Researcher: How does a binder grip a patch that mixes greasy side chains, exposed glycine backbone and charges of both signs? The site belongs to a C_GCAxxG_C_C family protein from Eubacteriales, and the design is a 90-residue minibinder.

Target: MNSKAKKADENHKKGYNCAQAVACAFCDETGIDEKTMFRMMEGHGLGMGGMQGTCGAITGAVAVLGAVNSNGDLEHPVSKSDTYKLSKELVEQFQEKNGAIACKDLKGVETGKMVRSCPGCIEDAATILADILKK

Starting binder: GIERLRRLFEEIRELIRELRKEMSEDERSALDAFIMYLKVSDDAGEAFRHLFAFLLVNFPGNERAKELKERVDRLSEEEKAIIVEMFRQQ

Predicted complex (target, then binder):
Amino acid sequence: MNSKAKKADENHKKGYNCAQAVACAFCDETGIDEKTMFRMMEGHGLGMGGMQGTCGAITGAVAVLGAVNSNGDLEHPVSKSDTYKLSKELVEQFQEKNGAIACKDLKGVETGKMVRSCPGCIEDAATILADILKK
Amino acid sequence: GIERLRRLFEEIRELIRELRKEMSEDERSALDAFIMYLKVSDDAGEAFRHLFAFLLVNFPGNERAKELKERVDRLSEEEKAIIVEMFRQQ
Repeated sequence: MNSKAKKADENHKKGYNCAQAVACAFCDETGIDEKTMFRMMEGHGLGMGGMQGTCGAITGAVAVLGAVNSNGDLEHPVSKSDTYKLSKELVEQFQEKNGAIACKDLKGVETGKMVRSCPGCIEDAATILADILKK
Repeated sequence: GIERLRRLFEEIRELIRELRKEMSEDERSALDAFIMYLKVSDDAGEAFRHLFAFLLVNFPGNERAKELKERVDRLSEEEKAIIVEMFRQQ
């Protein structure tokens, strides 16, 4: 398990939700303090509250991509297409590995059969994110 | 009445407590997510269906889980919502 995935796992064991766990593990990459990231990401847990939304491990990772890749130009917002490419790559790799991206589908709410656990989703999203950020 | 629903709530809570002891860390994480959804959901019937689907897929021979699922399925939506409120008050 890479160091960021291990940190995200430790965060989750402390009671962070999936989005908080992943995003806070990468705070040193973002310039955002952990408390601010923790608060921002809280609403992303449980598939944005209703399990029908995207897995919080994915949305936490995507938030980090934005924080790292965006040039932050409020006057001329020109970096979004490059950021979208990275987000798309992360989501596609996660979906290829697991077969689903929505919280409800990963937890198997319709079938009762879990596709990927929350710790597993956290590990996968953090690992994919770390690999993307190395490039 | 309310006493019947409170007893059912307690029986479901005890089932969850006992099954949690037999779960892996991954299964406990999923259980926690289903319980959280039950607490925040506006559709008590859907939330109970998801919870019991999870429990019975993972513990298919558990006769207590089957019995409690059937008792919950027979409740009105209002009665299910009352039990959900009992979960929220923990």

Modeller: It approaches with its second and third helices. All structures and binding changes here are computed, not measured in a lab.

Researcher: Binder Asp26 hydrogen-bonds to target Ser117, and binder Phe54 grazes target Gly112. Does mutating the binder with D26H and F54V lose or gain affinity?

Modeller: It loses predicted affinity. No reliable pose emerges to explain why.

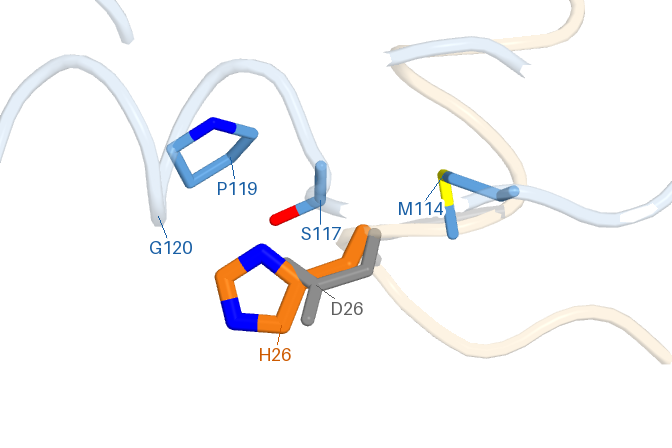
D26H overlaid on the earlier pose, with the old side chain gray, the new one orange and target residues, including Ser117 and Pro119, blue. In every panel, a dashed line is a polar contact in that particular model; some don't hold up in repeat predictions, and the text doesn't count them.

Researcher: Is D26H alone worthwhile, at that same contact?

Modeller: Probably not; binding is predicted to fall even with binder Phe54 intact. The pose is uncertain, but histidine may replace aspartate's hydrogen bond poorly.

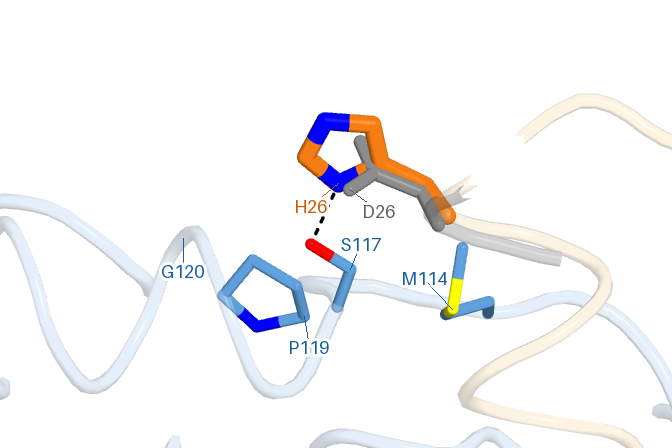
D26H beside target Met114, Ser117 and Pro119.

Researcher: Binder Gly1 has no steady contact, while His50 rests on target Val109. Do G1S and H50R undermine the starting design?

Modeller: Yes, they weaken predicted binding. I suspect the arginine, since it sits at the interface, but there is no dependable pose.

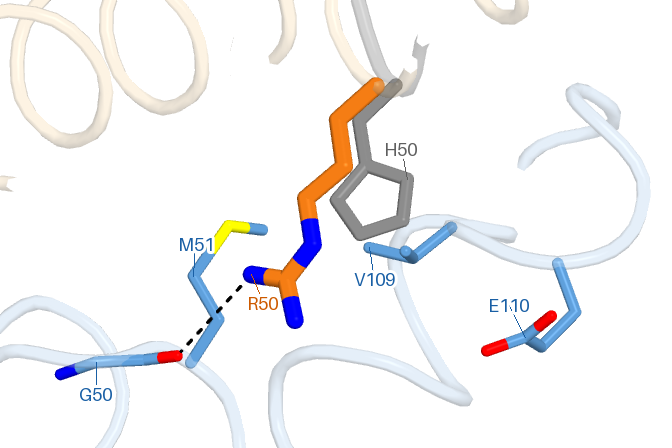
H50R near target Met51, Val109 and Glu110.

Researcher: In binder helix 2, Ser29 lies against target Pro119, and Ala33 brushes target Leu46 and Met51. What is expected from S29D with A33D?

Modeller: Likely much improved binding, making this the best design so far. Binder Asp29 keeps the proline contact, while Asp33 packs against target Leu46 and Lys107 and forms a salt bridge with the lysine. That charge pairing plausibly helps, though neither mutation appears alone.

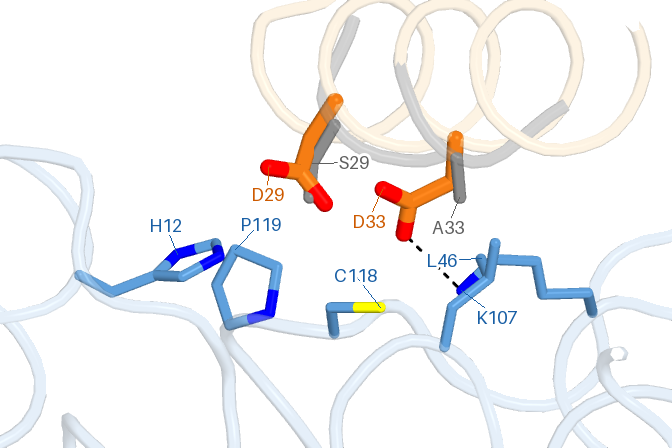
S29D and A33D with target Leu46, Lys107 and Pro119.

Researcher: Binder Ala30 skims target Met114, and Val40 skims target Leu46 and Gly49. Suppose A30W and V40D are added. Is the binder poorer?

Modeller: Yes, far poorer in the prediction, with no trustworthy pose. Tryptophan may be too bulky, or aspartate may pay for shedding water beside a nonpolar patch.

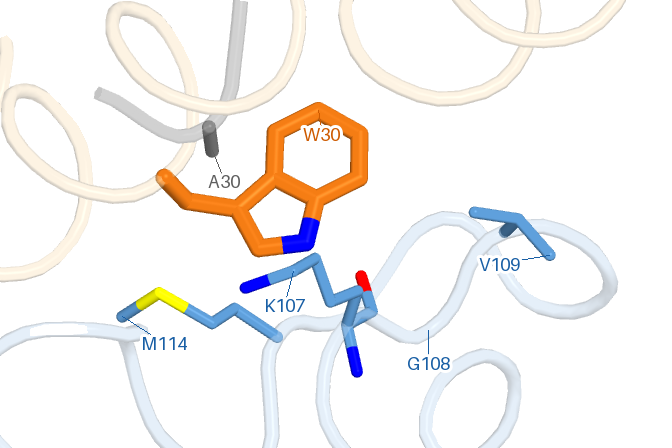
A30W near target Lys107, Val109 and Met114.

Researcher: Binder Asp26 bonds to target Ser117, and Tyr37 covers target Gly50 and Met51. Does D26R with Y37L gain or lose affinity?

Modeller: It loses a great deal of predicted affinity. Leucine keeps the tyrosine's partners, but arginine, still against the serine, sits near target Arg116. Binder Glu46 also approaches target Glu110, so like-charge repulsion may contribute.

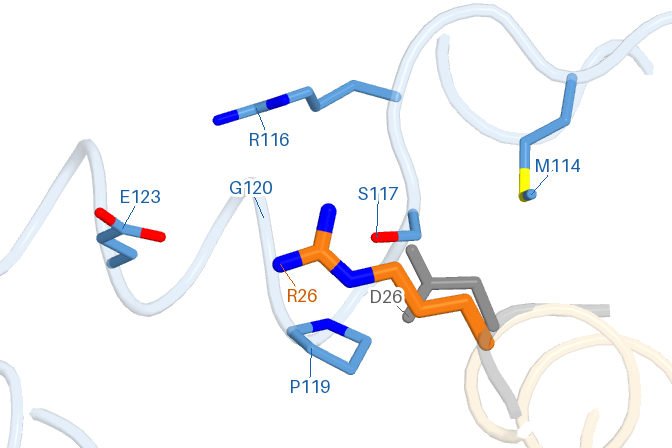
D26R with target Arg116, Ser117 and Glu123.

Researcher: Binder Asp33 pairs with target Lys107, and Phe54 grazes target Gly112. Are D33K and F54M worth making?

Modeller: Probably not; binding is expected to drop. The methionine's contact stays marginal. The new lysine hydrogen-bonds to target His12 and touches target Leu46 and Cys118, which apparently cannot make up for the lost salt bridge.

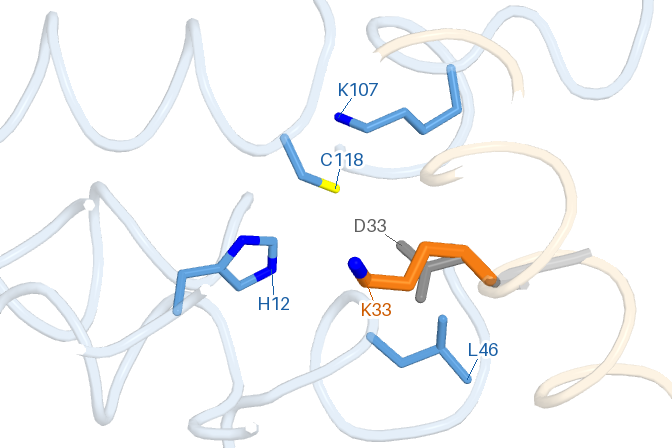
D33K among target His12, Leu46, Lys107 and Cys118.

Researcher: Binder Met36 leans on target Leu46, and Tyr37 on target Gly50 and Met51. Do M36I and Y37W undermine the best design so far?

Modeller: Yes, modelled binding suffers severely. Tryptophan adds a hydrogen bond to the target's Gly50 backbone and reaches its Val109, and binder His50 meets target Glu110. Isoleucine, however, scarcely reaches target Leu46. Lost packing or the larger ring's bulk may outweigh the additions.

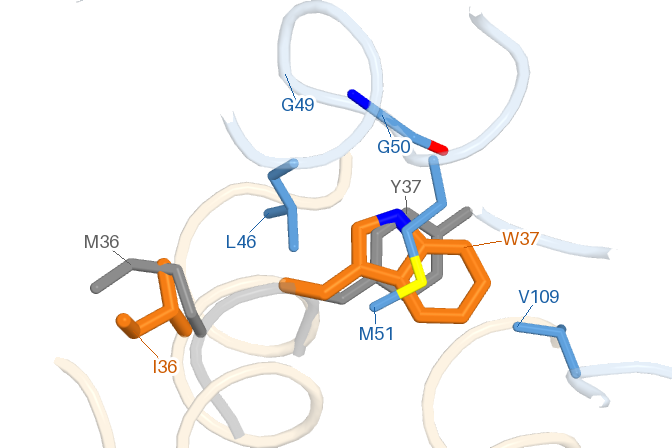
Y37W and M36I with target Leu46, Gly50, Met51 and Val109.

Researcher: In binder helix 3, Ala53 lightly touches target Val109 and Gly112. What is the expected outcome of A53T?

Modeller: Likely improved binding, so it is carried forward. Threonine only skims the target from Val109 to Gly112, but binder Arg49 gains a salt bridge with target Glu110, and binder Asn58 a hydrogen bond to target Gly112's backbone. The benefit may be indirect, through how the helix settles.

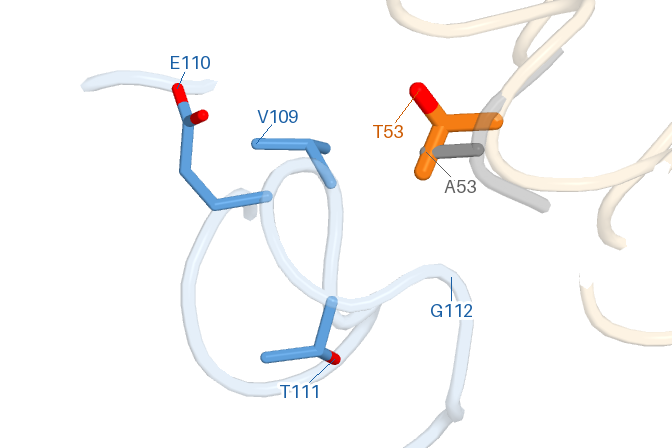
A53T beside target Val109, Glu110, Thr111 and Gly112.

Researcher: Suppose D26S shortens the side chain that bonds to target Ser117. Does that make a poorer binder?

Modeller: Yes, a far poorer one is predicted. Serine merely brushes target Met114 and Ser117, and the hydrogen bond is gone. Aspartate's reach and charge probably both matter.

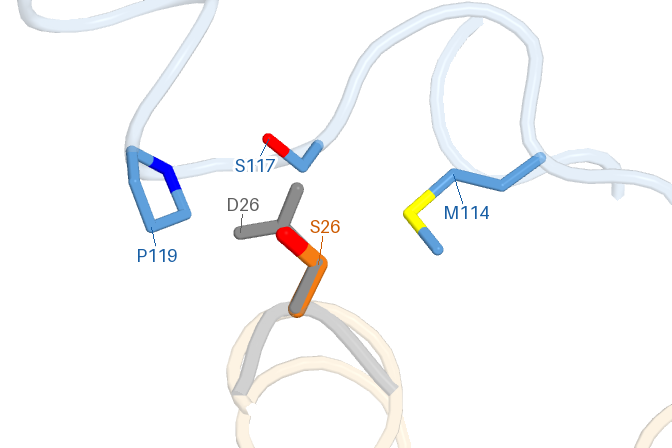
D26S with target Met114, Ser117 and Pro119.

Researcher: Binder Glu27 grazes target Met114, while His50 now both touches target Val109 and hydrogen-bonds to its backbone. Do E27Q and H50K gain or lose affinity?

Modeller: Computed affinity falls sharply. Glutamine has no stable contact, and lysine keeps the packing without the bond. A flexible, charged side chain may suit the valine poorly.

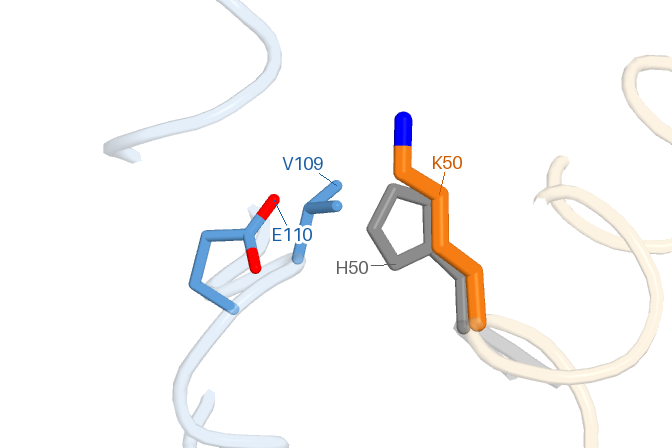
H50K beside target Val109 and Glu110.

Researcher: Binder Asp33 pairs with target Lys107, and Asn58 bonds to target Gly112. Is D33N with N58L a worthwhile step?

Modeller: Probably not; a large loss is predicted, without a reliable pose. Asparagine lacks the charge for a salt bridge and leucine's side chain cannot hydrogen-bond, so either could be responsible.

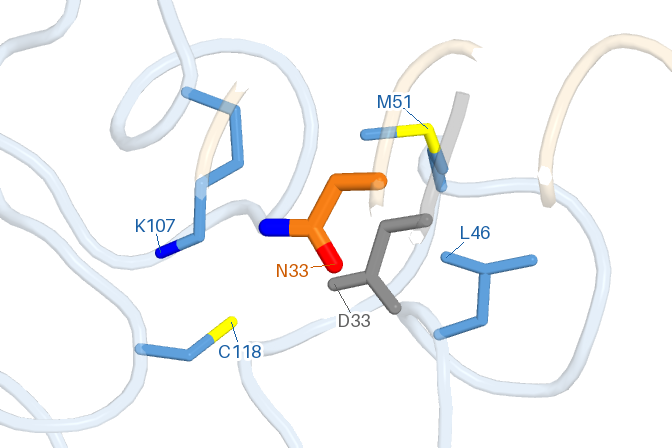
D33N near target Leu46, Met51 and Lys107.

Researcher: D33E keeps the charge facing target Lys107, and V40E replaces a light contact with target Leu46 and Gly49. Together, do they undermine binding?

Modeller: Yes, heavily, according to the prediction, and the pose is unresolved. Glutamate may be too long at binder position 33, or an acid unwelcome at 40.

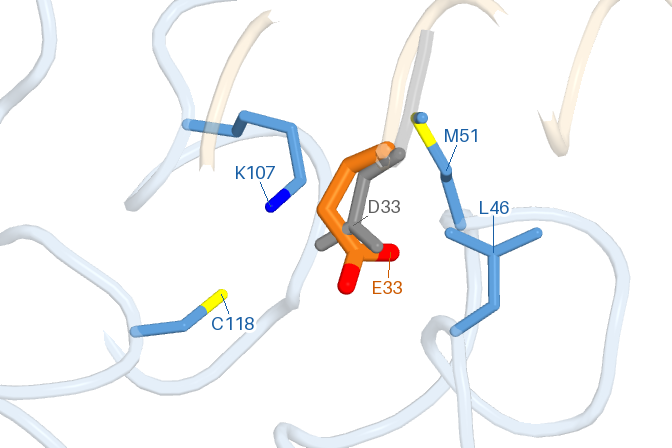
D33E overlaid on the earlier pose, with target Leu46, Lys107 and Cys118.

Researcher: What should I expect from D26Y with Y37I, changing the partner of target Ser117 and the ring over target Gly50 and Met51?

Modeller: Likely much impaired binding. The new tyrosine lies against target Ser117 and Pro119, isoleucine meets target Leu46, Gly50 and Met51, and binder His50 bonds to target Glu110. Losing the aspartate's hydrogen bond, or the original ring, may cost more than these contacts return.

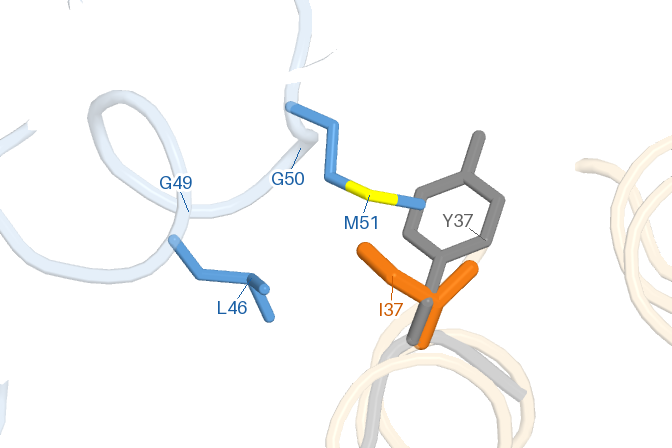
Y37I with target Leu46, Gly50 and Met51.

Researcher: Binder Glu25, initially paired with target Lys13, now has no steady partner, and Met36 only brushes target Leu46. With E25H and M36H, is the binder poorer?

Modeller: Yes, it is predicted to be far poorer. No pose is dependable, and those sparse contacts don't explain the loss.

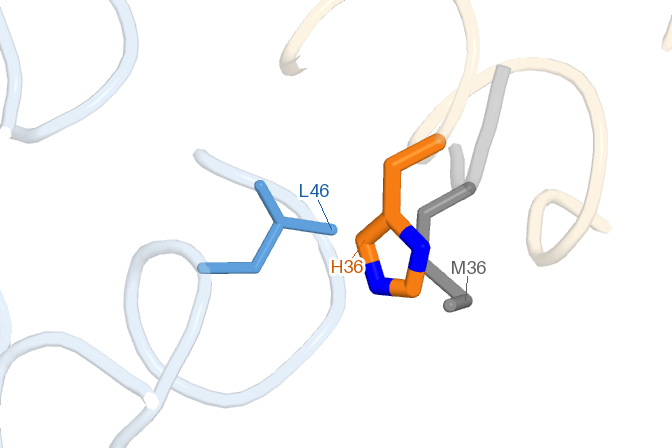
M36H beside target Leu46.

Researcher: Binder His50 touches and bonds to target Val109, and Val57 rests on target Gly112 and Lys113. Does H50I with V57A lose or gain affinity?

Modeller: It gains predicted affinity, and both mutations stay. Isoleucine gives up the hydrogen bond but packs against target Met51 and Val109. Alanine keeps the valine's partners, and its backbone bonds to target Lys113. Binder Asn58 also bonds to that lysine, and Asp26 meets target Met114, while Phe34 leaves target Val109. A better nonpolar match and a closer approach to the loop may both contribute.

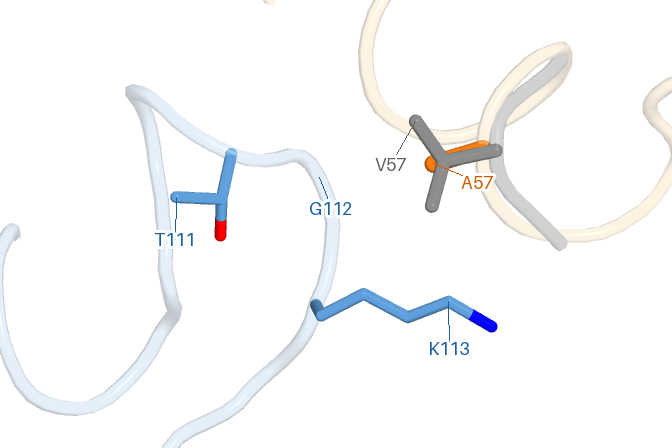
V57A with target Thr111, Gly112 and Lys113.

Researcher: Which design is best overall?

Modeller: The one carrying S29D, A33D, H50I, A53T and V57A. It has a confidently modelled interface and is predicted to bind far better than the start.

Final binder: GIERLRRLFEEIRELIRELRKEMSEDERDALDDFIMYLKVSDDAGEAFRILFTFLLANFPGNERAKELKERVDRLSEEEKAIIVEMFRQQ

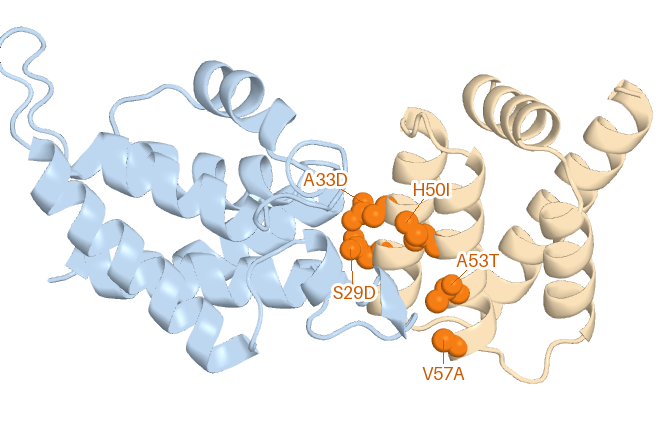
The final complex, with the target pale blue, the binder pale orange and side chains that differ from the start as orange spheres.

Researcher: What does this target want from a binder?

Modeller: On binder helix 2, the predictions favor short acids: Asp26 bonding to target Ser117, Asp33 pairing with target Lys107, and, less certainly, Asp29 against target Pro119. Alongside them, the binder's Phe34 and Tyr37 rings cover the patch around target Met51.

On binder helix 3, they favor nonpolar Ile50 against target Met51 and Val109, compact residues at 53 and 57, and Asn58 hydrogen-bonding to the target loop at Gly112 and Lys113.

They disfavor replacing binder Asp26 or Asp33. Acids at binder position 40, positive charges at 50, bulk at 30 and replacements for Met36 or Tyr37 also look risky, although each appears only alongside another mutation.